# Reviewing a nanobody against 7,8-dihydroneopterin aldolase

The target is 7,8-dihydroneopterin aldolase from a Chloroflexota bacterium.

Target sequence: MNHSSDRIILNEMNFFAYHGVYPDEKKNGQNFIVDLELYTDLSTAGKSDNLKHTIDYSNVYEIIKQIMETSSKNLLESLCEEISKTLLESFKISSVRIKIKKPDIKLSGDEIGYAAIEIFRTKI

Starting nanobody, numbered sequentially along the chain: DVQLVESGGGLVQPGGSLRLSCAASESIEDMILVAWYRQGPGEQRELVAVIFSGGRINYADSVKGRFTISRDNAKNMVYLLMSNLRPEDTAVYYCNRNSSGPWGQGTQVTVSS

The two are predicted to dock like this:
């Protein structure tokens, strides 16, 4: 309870994938950058120095990679929902924050820095 | 440390069905995911289906609605039921618990009239 802000962070995970509503996105693909925070109490692992008392972020990364690279979603919102639900079901975590950005997006033919969706989900 | 061995491939007619098996040497309940991949002649290996430890399942768009991944924790088995097979499903199929290997020998599926 007193460690409710403890989290594991995986930032700047880059994936090339074919998500998007537009035909060019589905055909050509683009880069997506994923940032992730997994909220869980880290105090036990910090005291014990034992990997079994925390979440192996190699497994977290593999889940994200499989979802990002196996499906073609129309919306970043759908990706965020699928990833968050899968992580909450697979690990003992209280909540997850996930952000997915399109760093190479163009709007009306103009380049912008990025467009992104960020969500926060708590285990029910 | 954990071995995953594929089986169940064969020659099948278009529209036919096959069930592939992935036998694990250790408990699959402890695996965060198990996935089926395939590699066609001259092609890169691609993900076909994945089942996560929490029970969620994901399919490649090319097989959605035709293939079903499942697991039997008591038998340490993961299955891929392939229905309505097409010539483009011809490939060596691999199961693995991650995307990087090592890879087994796989099991050949050939869809041909």
């Amino acid at each position: 309870m007193n460690h409710s802000s403890d989290r594991i962070i995986l930032n700047e995970m880059n994936f090339f994938a074919y998500h998007g509503v537009y035909p060019d996105e589905k055909k050509n693909g683009q880069n997506f950058i994923v940032d992730l925070e997994l909220y869980t109490d880290l105090s036990t692992a910090g005291k014990s120095d034992n990997l079994k008392h925390t979440i192996d972020y190699s497994n977290v990364y593999e889940i994200i990679k499989q979802i990002m690279e196996t499906s073609s979603k129309n919306l970043l919102e759908s990706l965020c929902e699928e990833i968050s639900k899968t992580l909450l079901e697979s690990f003992k975590i209280s909540s997850v924050r996930i952000k997915i950005k399109k760093p190479d997006i163009k709007l009306s033919g103009d380049e912008i820095g990025y467009a992104a969706i960020e969500i926060f989900r708590t285990k029910i | 440390d954990v071995q995953l061995v594929e089986s169940g491939g064969g020659l099948v007619q278009p529209g036919g069905s096959l069930r592939l098996s992935c036998a694990a040497s250790e408990s699959i309940e402890d695996m965060i995911l198990v996935a089926w991949y395939r590699q066609g002649p001259g092609e890169q290996r691609e993900l076909v289906a994945v089942i996560f430890s929490g029970g969620r399942i994901n399919y490649a768009d090319s097989v959605k609605g035709r293939f079903t991944i499942s697991r039997d924790n008591a038998k340490n088995m993961v299955y891929l039921l392939m229905s309505n097979l097409r010539p483009e499903d011809t490939a060596v199929y691999y199961c693995n618990r991650n995307s990087s290997g090592p890879w087994g020998q796989g099991t050949q599926v050939t869809v041909s009239s």

All structures and binding effects described here come from computation, and none from measurement.

## The binder loops around target E62 and I63

As a result of I28->V, G54->A and N98->S, predicted affinity is essentially neither gained nor lost. Binder position 28 in CDR1 makes no lasting contact with either side chain, and position 54 in CDR2 only grazes the target. In CDR3, N98 rests against target E62, which the shorter serine hardly reaches. That contact seems to be worth little. The starting design remains the current lead.

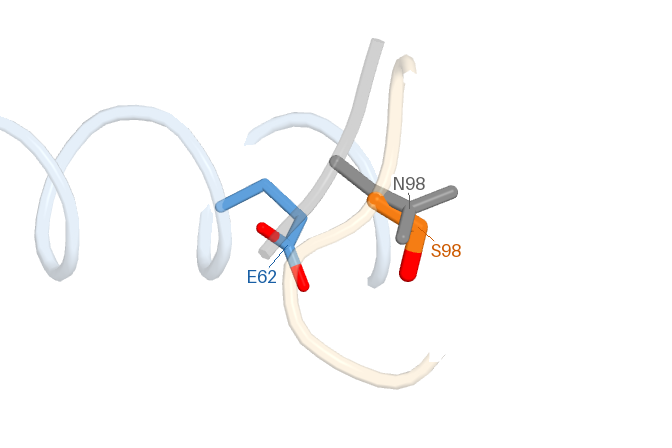
N98->S beside target E62, with the old side chain in gray, the new one in orange and target residues in blue. The close-ups each come from a single predicted structure, whose polar contacts are dashed; only those that persist from model to model count as bonds in the text.

What L33->I and G54->N do to modelled binding is weaken it greatly. In the current lead, CDR1 residue L33 lies against target E62 and I63. The mutant cannot be placed reliably on the target, so its contacts are unknown. Isoleucine branches closer to the backbone and may fit poorly here, but asparagine could equally disturb the CDR2 turn.

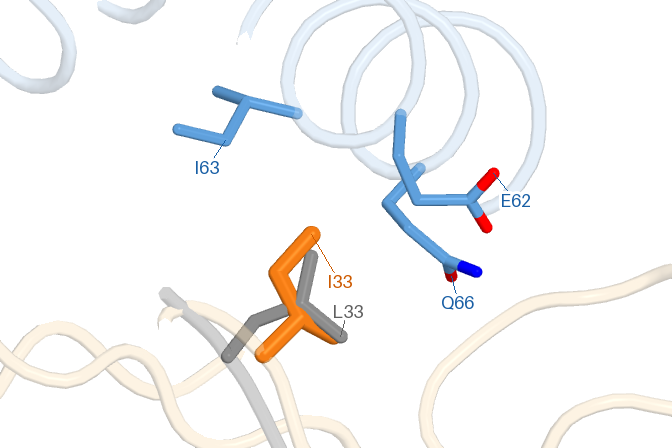
L33->I with target E62, I63 and Q66.

Given L33->V and A35->F, the mutant is expected to fall far short of the current lead in binding. Again no dependable complex emerges. Valine has less reach toward target E62 and I63, while phenylalanine puts a large ring at a CDR1 position where alanine just brushes target Q66. Lost packing and crowding are both plausible.

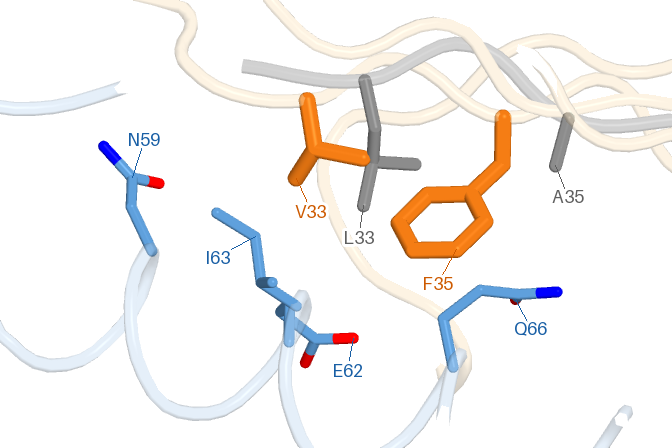
L33->V and A35->F with target N59, E62, I63 and Q66.

What the mutant with S53->A and N98->S does to predicted binding is essentially nothing. CDR2 residue S53 gives up a faint contact with target S90, and S98 again draws back from target E62. Two similar results suggest that the asparagine at 98 is dispensable. The current lead is unchanged.

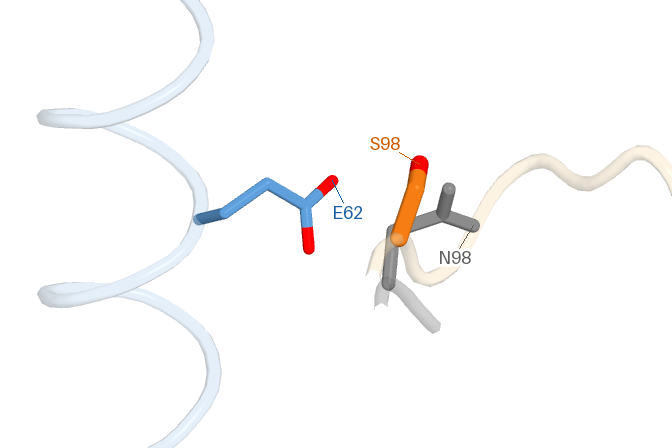
N98->S next to target E62.

With L33->P and Y59->T, a great deal of predicted affinity is lost. Binder Y59 in CDR2 only skims target T70, whereas L33 has real contact with target E62 and I63. Proline removes a backbone hydrogen-bond donor and could distort CDR1, though without a trustworthy bound structure the two replacements cannot be separated.

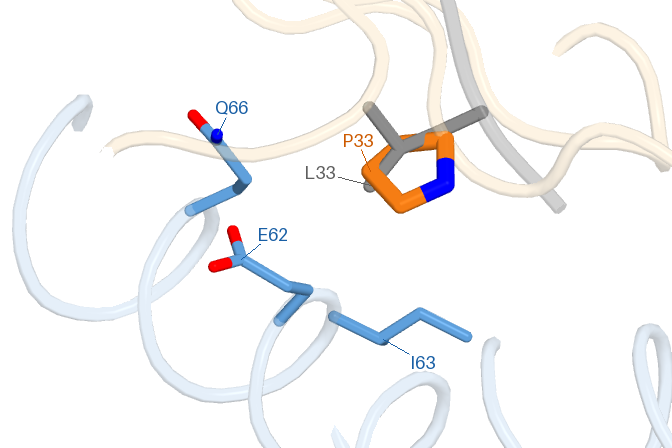
L33->P with target E62, I63 and Q66.

The effect of L33->K and Y59->E is to weaken computed binding sharply. Lysine might in principle pair with target E62, but it also brings a charge beside the nonpolar target I63, and the mutant finds no convincing binding position. All four substitutes for L33 fare badly, which suggests that leucine's shape matters, although each comes with a second replacement.

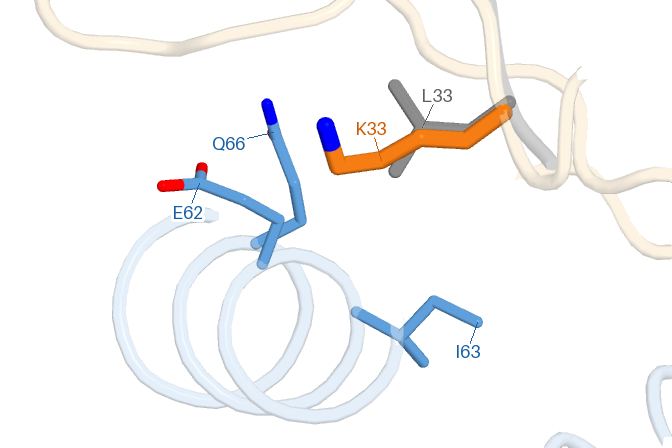
L33->K with target E62, I63 and Q66.

## CDR2 and CDR3 along the target helices

Given R56->Y and Y59->I, the mutant is expected to bind far less well than the current lead. CDR2 residue R56 lies along target K85, T86 and E89, forming a salt bridge with E89 despite the like charge of K85 nearby. Tyrosine has neither the charge nor the flexibility of arginine. That may explain the loss, but the mutant's placement is too uncertain to check.

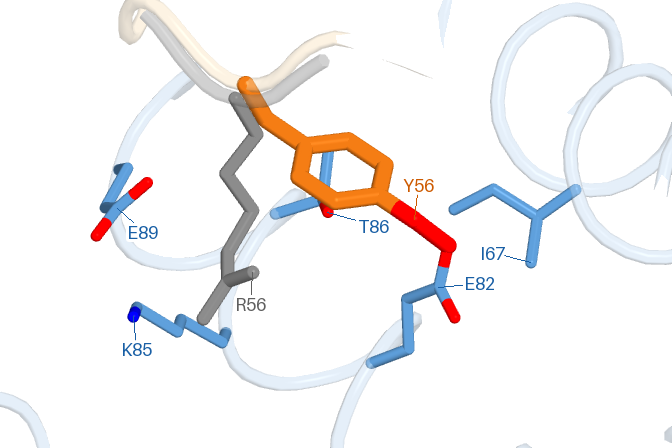
R56->Y with target I67, E82, K85, T86 and E89.

The mutant with F52->L and R56->V reduces predicted binding by a wide margin. CDR2 residue F52 sits centrally, against target I63, Q66, I67 and T86, bridging two helices. Leucine offers less surface there, and valine lacks the reach of R56. No reliable complex is obtained, plausibly because two neighboring supports shrink at once.

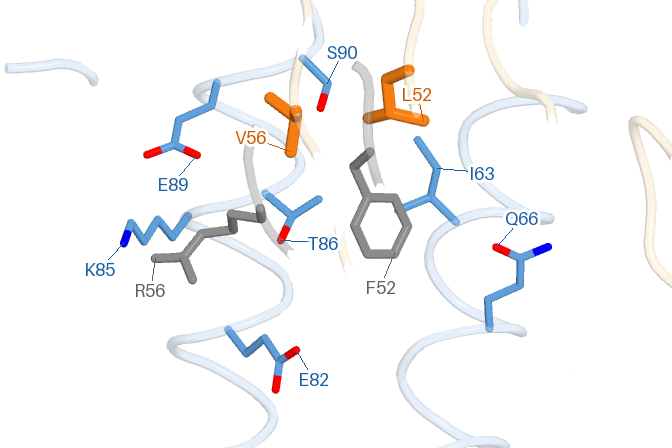
F52->L and R56->V with target I63, Q66, E82, K85, T86, E89 and S90.

As a result of Y59->R and S99->G, much of the modelled affinity is lost. CDR3 residue S99 hydrogen-bonds to target E62 through both backbone and side chain, and rests on target K65. Glycine removes the hydroxyl and may loosen the loop, while arginine adds a charge near target T70. The bound arrangement is unresolved, so either could be responsible.

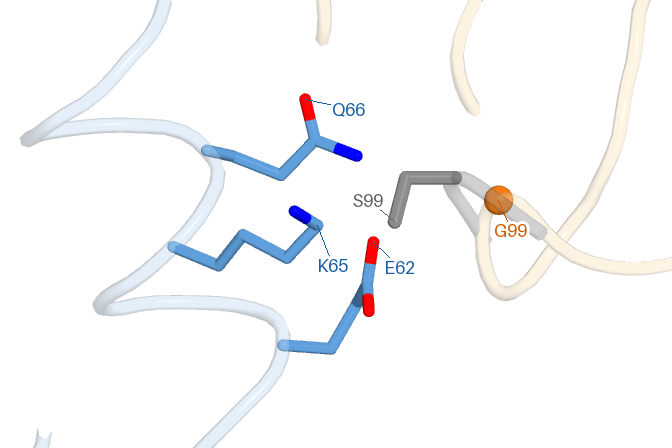
S99->G with target E62, K65 and Q66.

What N58->F and Y59->V do to predicted binding is weaken it. CDR2 residue N58 makes a hydrogen bond to target E82, which phenylalanine cannot offer. With no credible model of the complex, it is unclear whether the cost comes from that bond, the bulk of the ring or the neighboring valine.

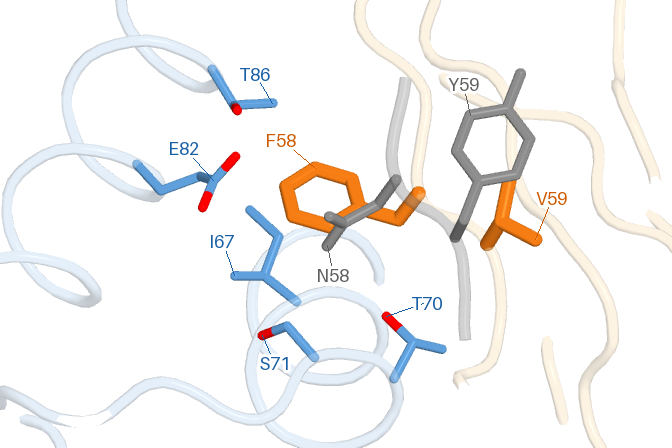
N58->F and Y59->V with target I67, T70, S71, E82 and T86.

Given I28->V and N58->L, the mutant is expected to surpass the current lead in binding. L58 gives up the hydrogen bond to target E82 and settles against target I67 and T70. Covering this largely nonpolar patch is the likelier source of the gain, since V28 still has no lasting target contact. The bond to E82 thus appears expendable, and the earlier phenylalanine may simply have been the wrong shape. Both replacements are carried forward in a new lead.

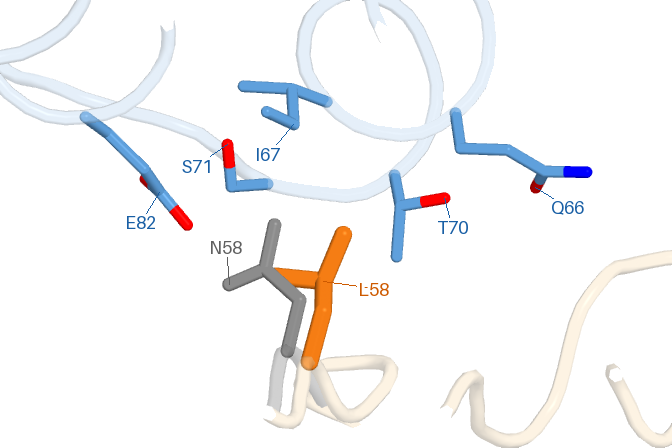
N58->L with target Q66, I67, T70, S71 and E82.

What the mutant with R56->K and R97->Y does to computed binding is reduce it. In the current lead, R56 lies along target K85, T86 and E89, with a hydrogen bond to T86 and a salt bridge to E89. Lysine pairs with target E82 instead and keeps only T86 of the original three, so charge alone seems not to replace arginine. In CDR3, Y97 loses a faint contact with target E62, and binder N98 also leaves that residue. The current lead stays.

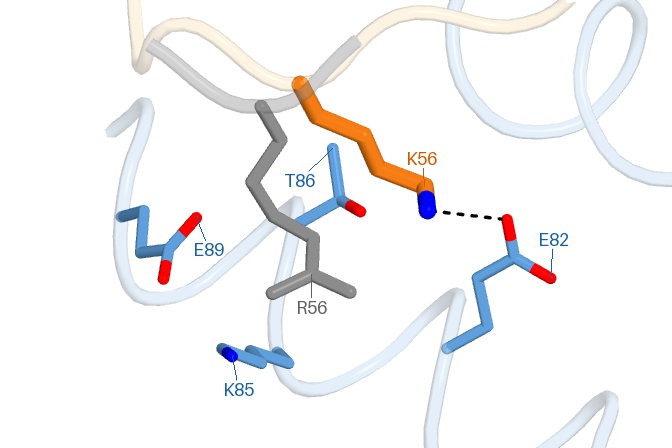
R56->K with target E82, K85, T86 and E89.

With F52->Y and Y59->T, a large amount of predicted affinity is gained. Y52 keeps the ring against target I63 and T86, and its hydroxyl adds a hydrogen bond to target Q66. T59, like the tyrosine before it, only skims target T70.

The surrounding contacts adjust. Binder Y37 switches its hydrogen bond from target Q66 to E62, binder V50 meets Q66, and binder S53 bonds to the backbone of target S90. R56 loses its salt bridge to target E89, so that pairing appears not to be essential. The new hydroxyl is the most direct explanation for the gain, but T59 may contribute, and its presence here points to proline as the trouble in the earlier L33->P mutant. Both replacements enter the current lead.

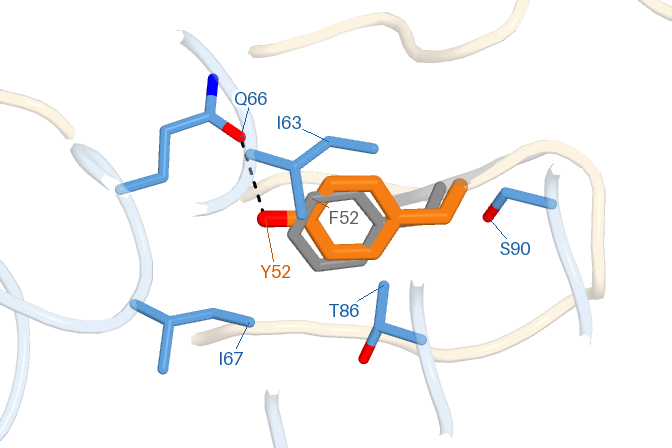
F52->Y with target I63, Q66, I67, T86 and S90.

## The rim of the interface

The effect of G54->L and S99->N is to weaken predicted binding severely. L54 gains contact with target S90, but N99 lacks serine's hydrogen bonds to target E62 and lies against target T70 instead, implying that the binder has shifted. Binder L33 moves from target E62 to I63 and Q66, Y37 loses its bond to E62, and framework residue L47 leaves Q66. The added packing apparently cannot repay this disruption, whichever replacement causes it. Neither is kept.

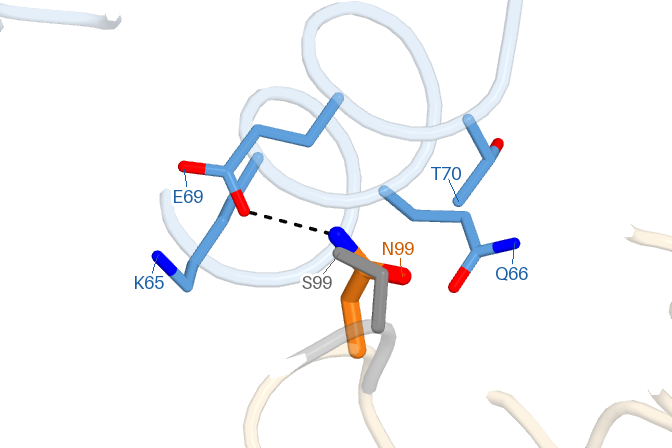
S99->N with target K65, Q66, E69 and T70, the old binder superimposed on the new pose.

Given I32->L, S53->R and N98->S, the mutant is expected to bind better than the current lead. In CDR1, L32 keeps the contacts with target N59 and F91 and adds target I63, extending a mostly hydrophobic cluster. R53 preserves the hydrogen bond to the backbone of target S90, and S98 eases away from target E62, as do binder L33 and Y37.

At the opposite edge, framework residue D61 gains hydrogen bonds to target S71 and the backbones of T70 and S72. A small reseating of the binder may account for this, and no single replacement can take the credit. All three are carried forward.

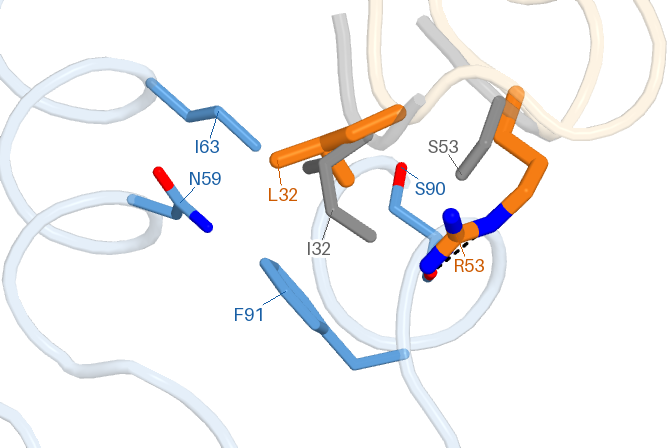
I32->L and S53->R with target N59, I63, S90 and F91.

The mutant with T59->S and R97->A leaves modelled binding essentially where it is. Serine brushes target T70 and S71 much as threonine does, and A97 gives up only a marginal contact with target E62. Binder D61 loses bonds to target T70 and S72 at no evident cost, which cautions against valuing each of them highly. The current lead is retained.

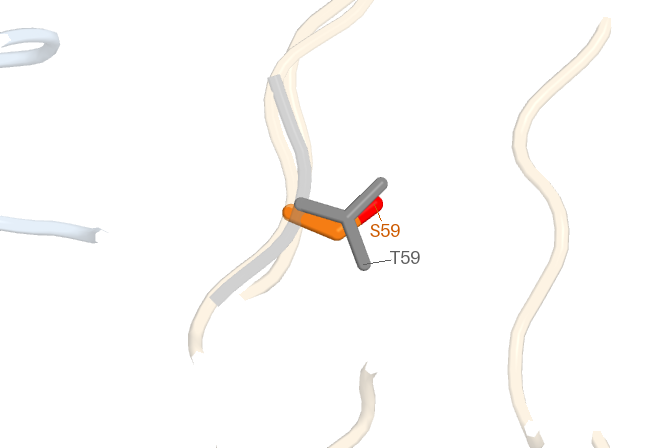
T59->S, with no target residue near enough to be drawn.

As a result of L32->I, Y52->F and T59->Y, predicted affinity drops steeply. All three restore starting residues. I32 touches the same target residues as leucine, so its contacts explain nothing. F52 keeps the packing on target I63 and T86 but loses the hydrogen bond to Q66, which binder Y37 takes back. Binder D61 also loses contact with target T70 and S71, perhaps because of the bulky Y59 nearby. This supports the value of Y52 and T59 as a pair without separating them.

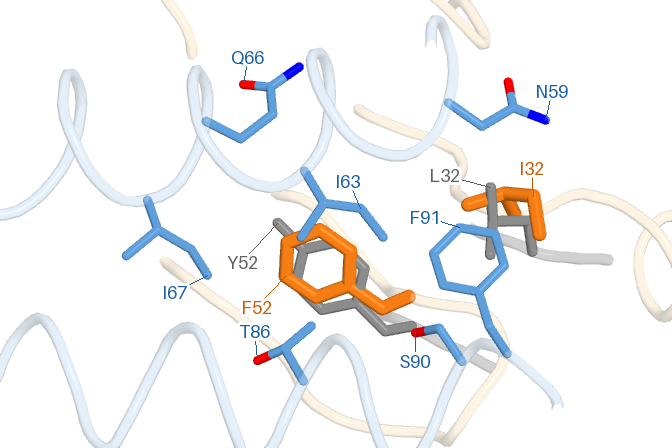
Y52->F and L32->I with target N59, I63, Q66, I67, T86, S90 and F91.

## What the predictions favor on this target

The best design carries I28->V, I32->L, F52->Y, S53->R, N58->L, Y59->T and N98->S. It is predicted to bind far better than the starting nanobody, and its interface is modelled with confidence.

Best design: DVQLVESGGGLVQPGGSLRLSCAASESVEDMLLVAWYRQGPGEQRELVAVIYRGGRILTADSVKGRFTISRDNAKNMVYLLMSNLRPEDTAVYYCNRSSSGPWGQGTQVTVSS

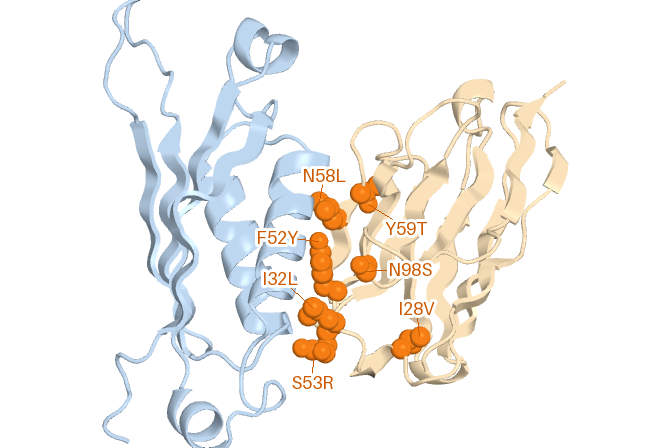
The whole final complex, with the target in pale blue, the binder in pale orange and side chains that differ from the start as orange spheres.

The predictions favor nonpolar cover for the target's helical face, with hydrogen bonds placed alongside it. At the center, binder position 52 is best served by tyrosine, whose ring lies on target I63 and T86 while its hydroxyl reaches Q66. Leucine suits position 58, against target Q66, I67 and T70, and position 32, against target N59, I63 and F91. Framework L47 adds cover on target Q66 and T70.

Around this core, the models prefer arginine at 56, apparently for its reach along target K85, T86 and E89, and serine at 99, whose backbone bonds to target E62. R53 holds the backbone of target S90, though serine can make that bond too. A small polar residue at 59 goes with the best results, near where binder D61 and K64 hydrogen-bond to target S71. Positions 28, 97 and 98 look comparatively tolerant.

The changes to avoid are replacing L33, R56 or S99, shrinking the ring at 52, and putting large side chains at 35 or 54 or an aromatic ring at 58. Each of these warnings rests on mutants with more than one replacement, so they mark predicted risks rather than isolated causes.